# Substitutions in a minibinder against Flavobacterium ParE

The target is the plasmid stabilization system protein ParE from Flavobacterium, a member of a family known as the toxins of bacterial toxin–antitoxin pairs.

Target sequence: MRKLVLTTLARENLKDVFEFIEAEFGVNSRVKFANKVSKSLNLIVKNPELFPKSELNIRIHKCVITKQSTLYYTYTIKEIKVLSVFDTRQNPSKIKKFI

The starting design is a minibinder of 87 residues: MKAYEDLSHAEQAEVLRKAAEKQAKSMAPKDRKKVEKLLKEAEKMGPEEAAGRLLADFLQIVLSLPNEEEASTKLTGFLAALGEFEQ

Folding the sequences together gives this model.
């Protein structure tokens, strides 16, 4: 099994989304979102080619967690590196520019 | 072979409890105490709530660890336990 590495940026991104969702929609919504994140990470670990490559960089894959949240990662033989997570509910006007 | 998502909520909660306990053993006392508190709270919940809260709250504890390498190692070990059960 590849080691799953979360960059400092990706960890901060996820923490911010969790805090936002809990503040706006309550703890049950955060729990549901965290379960989707975990399911997405497990799928990536099992098959890192499962999700499409980014249009701007063919080395980077993107995994849509929800309609509002996308996770970006790369991988090697030994590891999967989660680079960032975007959630449009926090900054809806800026996130579409990067895709 | 049964996948984690095909388990009952009680079985899922037990898998998550064991995985969280295993990862907490090597955490600093401050962070280990957070996991121990989570485990105690989960014992008072019904199975569906416990499974959801164990997964979500352990992930949040790991994301808050100050050391990137430790956070990555703990998350990898936690998710691997879910895969080992499925296998």
């Amino acid at each position: 099994m590849r080691k799953l590495v979360l960059t400092t940026l990706a960890r901060e991104n996820l923490k911010d989304v969790f805090e936002f969702i809990e503040a706006e929609f309550g703890v049950n919504s955060r729990v549901k979102f965290a379960n989707k994140v975990s399911k997405s990470l497990n799928l990536i670990v099992k098959n890192p080619e499962l999700f499409p490559k980014s249009e701007l960089n063919i080395r980077i894959h993107k995994c849509v967690i929800t309609k509002q949240s996308t996770l970006y990662y790369t991988y090697t033989i030994k590891e999967i590196k989660v680079l960032s997570v975007f959630d449009t509910r926090q900054n809806p006007s800026k996130i579409k520019k990067f895709i | 072979m049964k996948a984690y998502e095909d388990l009952s909520h009680a079985e899922q909660a037990e898998v998550l409890r064991k995985a969280a306990e295993k990862q907490a053993k090597s955490m600093a006392p401050k962070d280990r105490k957070k996991v121990e508190k989570l485990l105690k709270e989960a014992e008072k919940m019904g199975p569906e709530e416990a499974a959801g809260r164990l997964l979500a709250d352990f992930l949040q504890i790991v994301l808050s660890l100050p050391n990137e390498e430790e956070a990555s190692t703990k998350l990898t070990g936690f998710l691997a336990a879910l895969g080992e059960f499925e296998q």

The site spans the target's N-terminal strand, around K3 to L6, and helical surfaces from T8 to K46. It mixes hydrophobic side chains with arginines and lysines, and the binder meets it mainly through helices 3 and 4.

All structures here are modeled, and the effects on binding are computed estimates without experimental testing. Each mutant is made from the running best, initially the starting design, and compared with it.

## L59M

L59M is predicted to help binding. In binder helix 3, L59 packs against target F18. Methionine keeps that contact and also reaches target S38, perhaps because its unbranched, flexible chain fits better between the target's helices. This mutant becomes the running best.

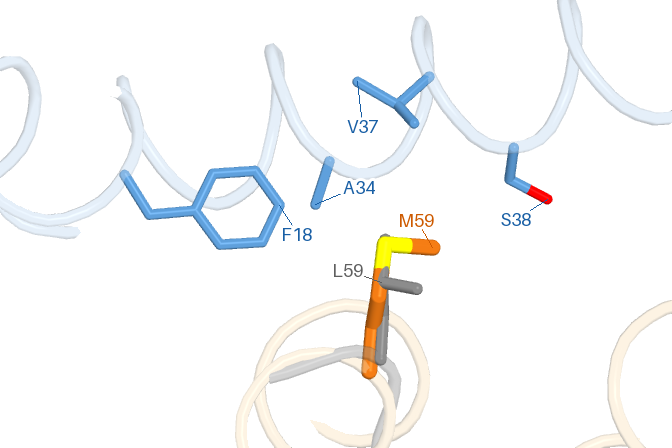
L59M near target F18, A34, V37 and S38, with the old side chain in gray, the new one in orange and target residues in blue. Throughout, dashed lines are the polar contacts of just the one model drawn; only those that persist from model to model count as bonds in the text.

## S72Y

S72Y is likely a major setback. S72, in binder helix 4, hydrogen-bonds to the backbone of target L6. Tyrosine trades that bond for packing on target K3 and V5, and its ring may be too large to sit so close to the strand. Helix 3 is affected too: binder A56 gains a backbone hydrogen bond to target R30, but Q60 loses its bond to that arginine and M59 leaves target S38. Serine stays.

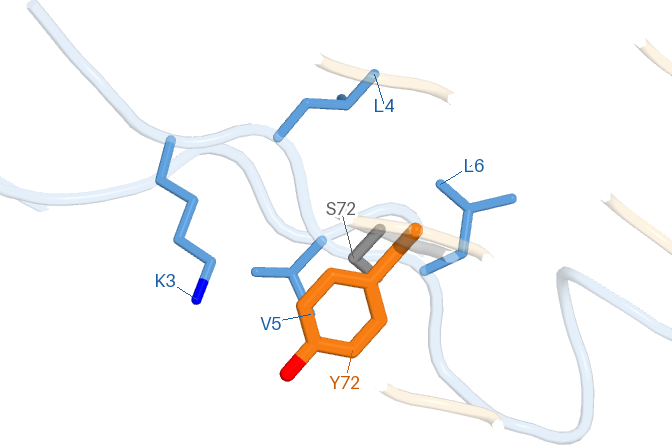
S72Y beside target K3, L4, V5 and L6.

## L63K/E68S

Introduce L63K/E68S and predicted binding falls sharply. Binder L63, in helix 3, normally packs among target R11, L14, K15 and F18, while E68, in helix 4, hydrogen-bonds to target T8. The mutant cannot be placed reliably on the target, so its contacts are unknown. Putting lysine among greasy and positive side chains could be costly, as could removing an acid, but the effects cannot be separated. Both are dropped.

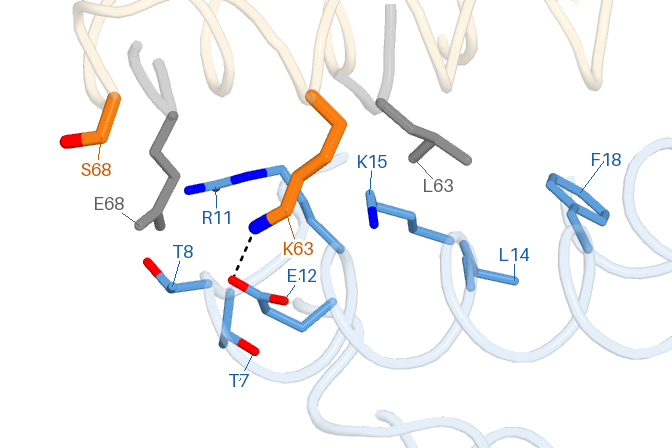
L63K/E68S with target T7, T8, R11, L14, K15 and F18.

## A71S

Built from the running best, the A71S mutant is expected to bind neither more nor less strongly. Alanine and serine at this helix 4 position both rest against target R11, and the added hydroxyl makes no new bond to the target. The running best keeps alanine.

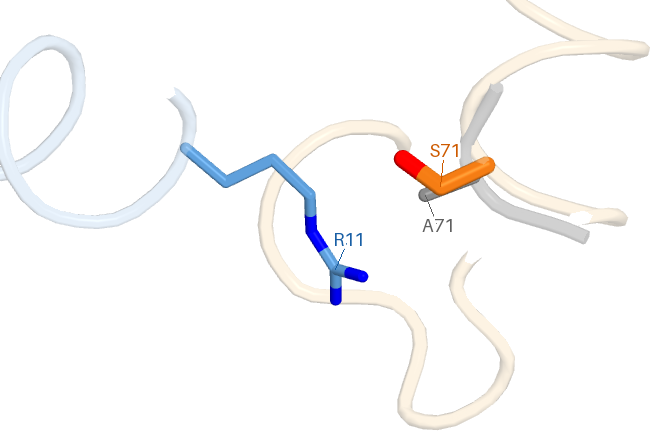
A71S next to target R11.

## A56M

Next comes A56M, which hurts predicted binding. A56, in binder helix 3, packs on target V31. Methionine extends that contact to V27 and R30, but binder D57 loses its salt bridge to R30 and binder R53 moves away from target V27 and R30. The extra bulk seems to disturb its neighbors more than it helps, and it is not kept.

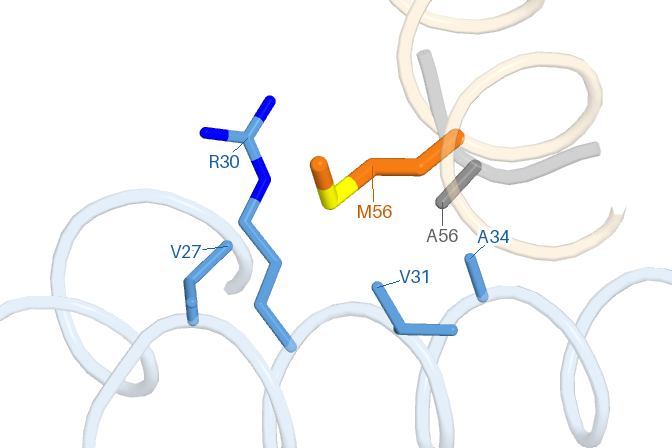
A56M among target V27, R30, V31 and A34.

## L55F/A56P

L55F/A56P is likely a severe setback. In the running best, these helix 3 residues lie along a target helix, L55 on N35 and S38 and A56 on V31. The mutant yields no trustworthy bound structure. Proline may distort the binder's helix and phenylalanine may crowd the interface, but neither can be singled out. The pair is discarded.

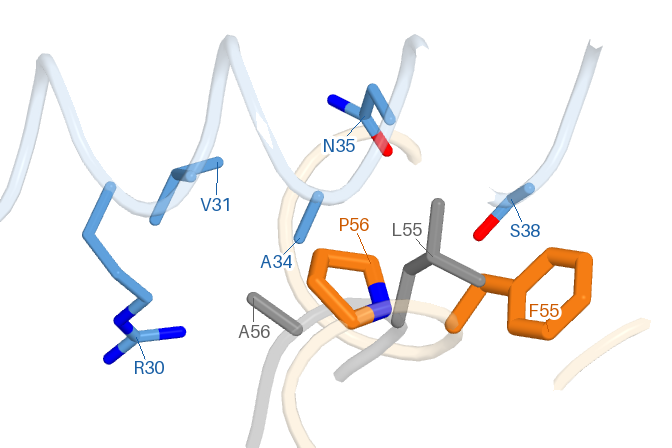
L55F/A56P facing target R30, V31, A34, N35 and S38.

## E68D

With E68D, the model predicts an improvement in binding. The binder's glutamate packs on target L6 and T7 and hydrogen-bonds to T8. Aspartate keeps a bond to T8, packs against it and adds a salt bridge to target R11. Being one carbon shorter apparently places the same charge where it can serve both residues. The running best now carries L59M/E68D.

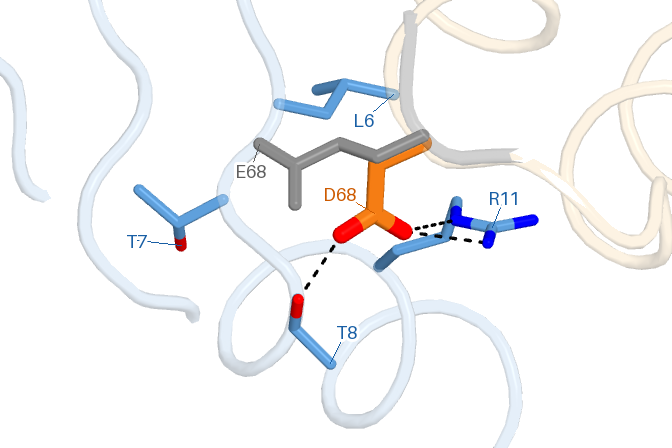
E68D with target L6, T7, T8 and R11.

## R53V/A80E

The R53V/A80E mutant is predicted to be a weaker binder than the running best. In helix 3, valine removes a positive charge from beside target R30 and only grazes V31. In helix 4, glutamate packs on target M1 as alanine did. Relieving charge repulsion might be expected to help, so the contacts do not explain the decline. Neither substitution is kept.

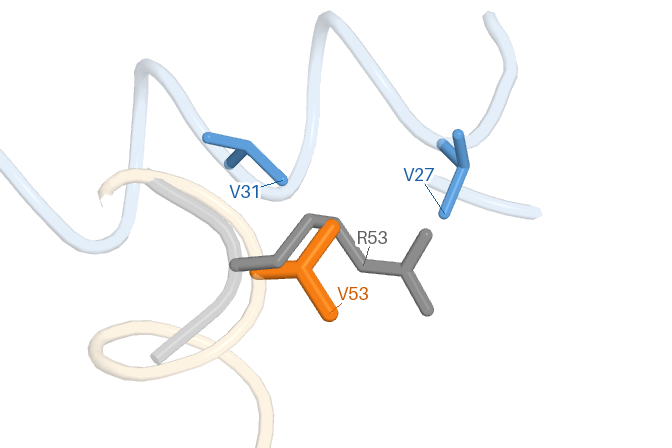
R53V near target V27 and V31.

## S72V

Consider S72V, which weakens modeled binding. Valine packs on target V5 and L6 but cannot make serine's hydrogen bond to the L6 backbone. Binder T76 also trades its bond to the target L4 backbone for packing, and binder A80 leaves target M1. Together with S72Y, this suggests that the strand favors a small hydrogen-bonding partner here over added packing. Serine stays again.

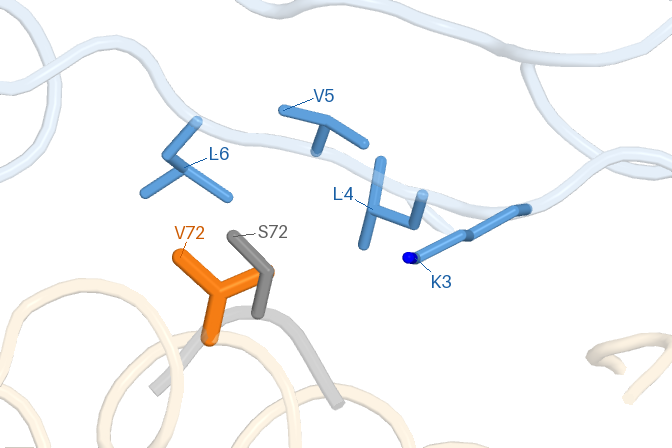
S72V against target K3, L4, V5 and L6.

## D57L/D68E

D57L/D68E is likely a large step backward. Leucine at binder position 57 gives up the salt bridge to target R30 and finds no lasting contact. Glutamate at 68 still bonds to target T8, through its backbone, but loses the bridge to R11. Binder M59 also leaves target F18, and a new bridge from binder E69 to target K3 evidently does not compensate. The reversion at 68 undoes an earlier gain, while the separate cost of D57L is unknown. Both aspartates remain.

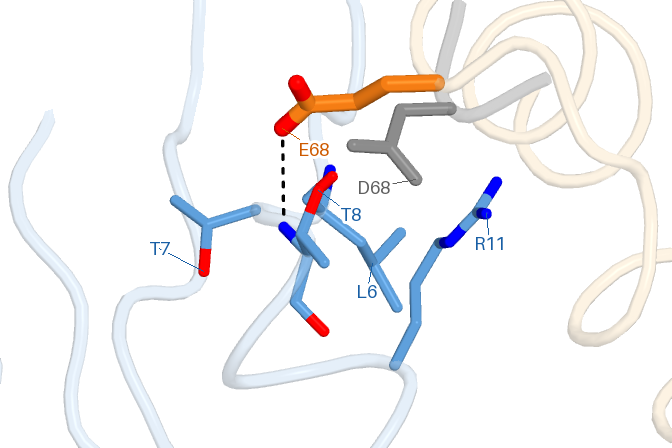
D68E with target L6, T7, T8 and R11.

## L55K/A56L

Introduce L55K/A56L and the result is a steep decline in predicted binding. No dependable binding arrangement emerges to compare with the old helix 3 packing on target V31, N35 and S38. Lysine brings charge to a packed position and leucine adds bulk beside it, so either could contribute. Both are left behind.

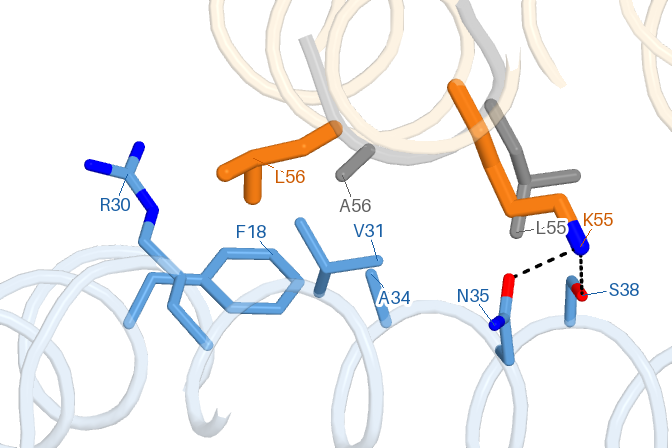
L55K/A56L with target F18, R30, V31, A34, N35 and S38.

## E86D

The E86D mutant is expected to bind about as well as the running best. From the binder's C-terminal loop, either acid forms a salt bridge to target K46, and aspartate also packs against it. A loop can probably adjust to the change in length. E86 is retained.

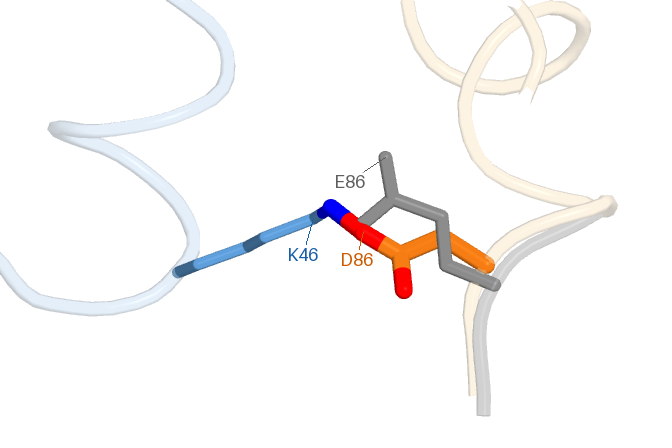
E86D beside target K46.

## A56G

Now take A56G, which is predicted to hurt binding. Glycine makes a backbone hydrogen bond to target R30 but loses alanine's packing on V31. Removing the methyl group may leave a gap, and glycine also tends to destabilize helices. Alanine stays.

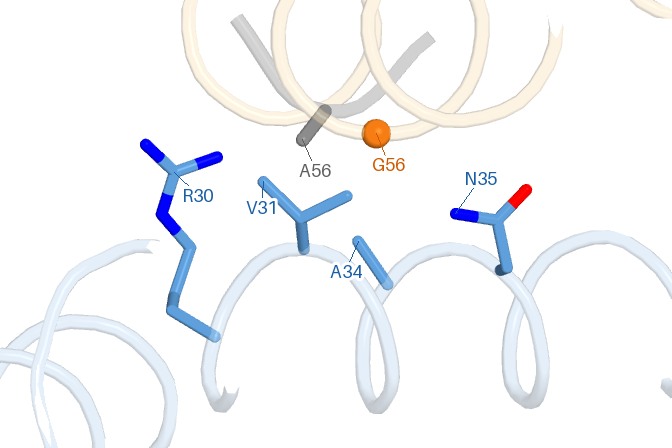
A56G opposite target R30, V31, A34 and N35.

## A56L

A56L alone is likely a major setback. Leucine touches more of the target, packing on R30, V31 and A34, yet binder D57 loses its bridge to R30 and binder M59 loses target F18. As with methionine, the larger side chain appears to push neighboring contacts apart. This substitution could by itself account for much of the L55K/A56L result, and it is not adopted.

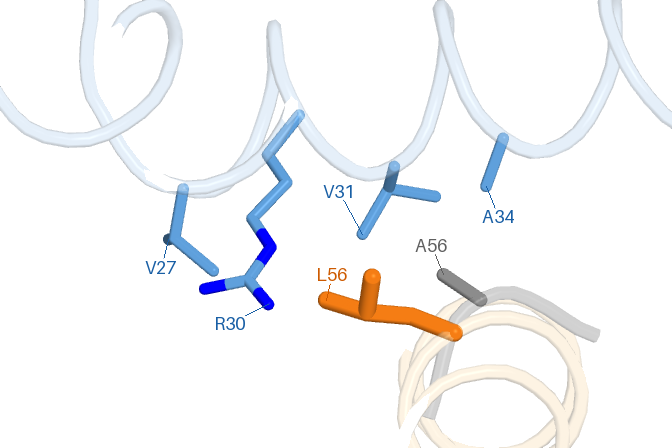
A56L among target V27, R30, V31 and A34.

## A56R/E86P

Introducing A56R/E86P brings a large drop in computed binding. Binder R56 leaves target V31, forms a salt bridge with target E22 and contacts R30, while P86 gives up the bridge to target K46. The whole binder shifts, with its L55 moving from target N35 and S38 onto V31. A new salt bridge may count for little when the surrounding fit is disrupted, though the two substitutions cannot be judged separately. Neither carries forward.

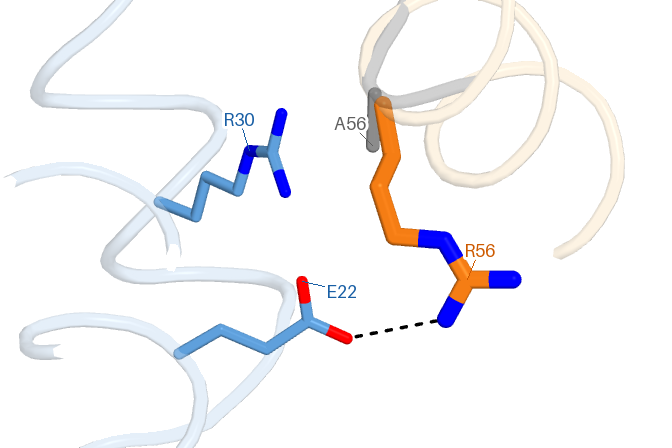
A56R near target E22 and R30, with the old binder laid onto the new pose.

## N67S/L75M

The N67S/L75M mutant is predicted to bind more strongly than the running best. Binder position 67, in a loop, only brushes target R11 with either side chain, and position 75, in helix 4, packs on target L6 before and after. Binder D68 gains contact with target T7, while M59 loses target F18. These small changes do not clearly explain the gain or show which substitution supplies it. Both join the running best.

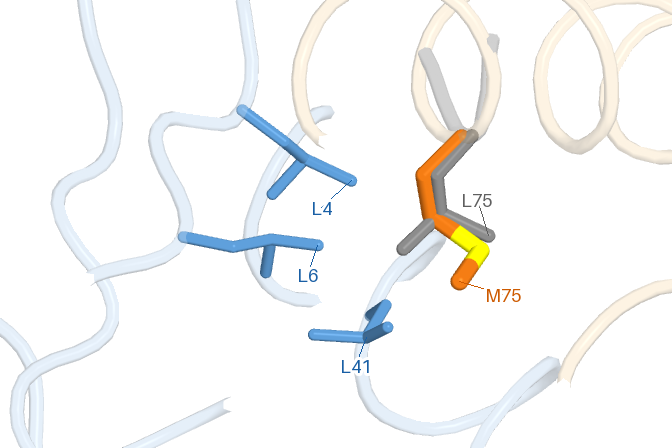
L75M near target L4, L6 and L41.

## D57E/L63A

Turning to D57E/L63A, the prediction is weaker binding. Binder E57 preserves the salt bridge to target R30. A63 keeps the backbone hydrogen bond to target R11 but loses all of leucine's packing on R11, L14, K15 and F18. Binder M59 regains target F18, while Q60 stops packing on target R30. The emptied space around position 63 is the likelier cause, although no mutant tests it alone. The pair is dropped.

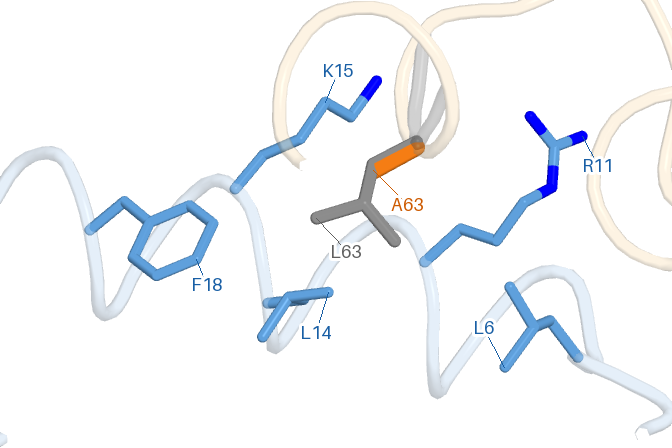
L63A with target L6, R11, L14, K15 and F18.

## The final design

The best design carries L59M/N67S/E68D/L75M. It is predicted to bind far better than the start, with a confidently modeled interface.

Final sequence: MKAYEDLSHAEQAEVLRKAAEKQAKSMAPKDRKKVEKLLKEAEKMGPEEAAGRLLADFMQIVLSLPSDEEASTKMTGFLAALGEFEQ

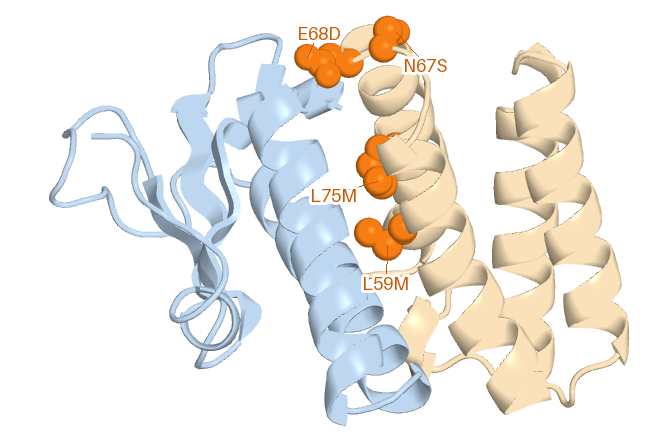
The final complex, with the target in pale blue, the binder in pale orange and side chains that differ from the start as orange spheres.

## What this target wants from a binder

Along binder helix 3, the predictions favor closely fitted hydrophobic side chains: L55 on target A34, N35 and S38, M59 on V37, and L63 among R11, L14, K15 and F18. Position 56, against target V31, does best as alanine, with glycine apparently too small and methionine and leucine too large.

Along helix 4, they favor hydrogen bonds to the target's strand backbone, from S72 to L6 and from T76 to L4, with M75 and L79 providing hydrophobic packing nearby. Position 68 prefers aspartate, which engages both target T8 and R11. Acids also meet the target's other positive residues, with binder D57 pairing with R30 and either acid at 86 pairing with K46. Position 71 accepts alanine or serine.

The models argue against bulk at 56, against replacing the serine at 72 with valine or tyrosine and, less directly, against giving up the leucine at 63 or the acid at 57. Extra contact at one position is a poor trade when it costs the hydrogen bonds and salt bridges around it.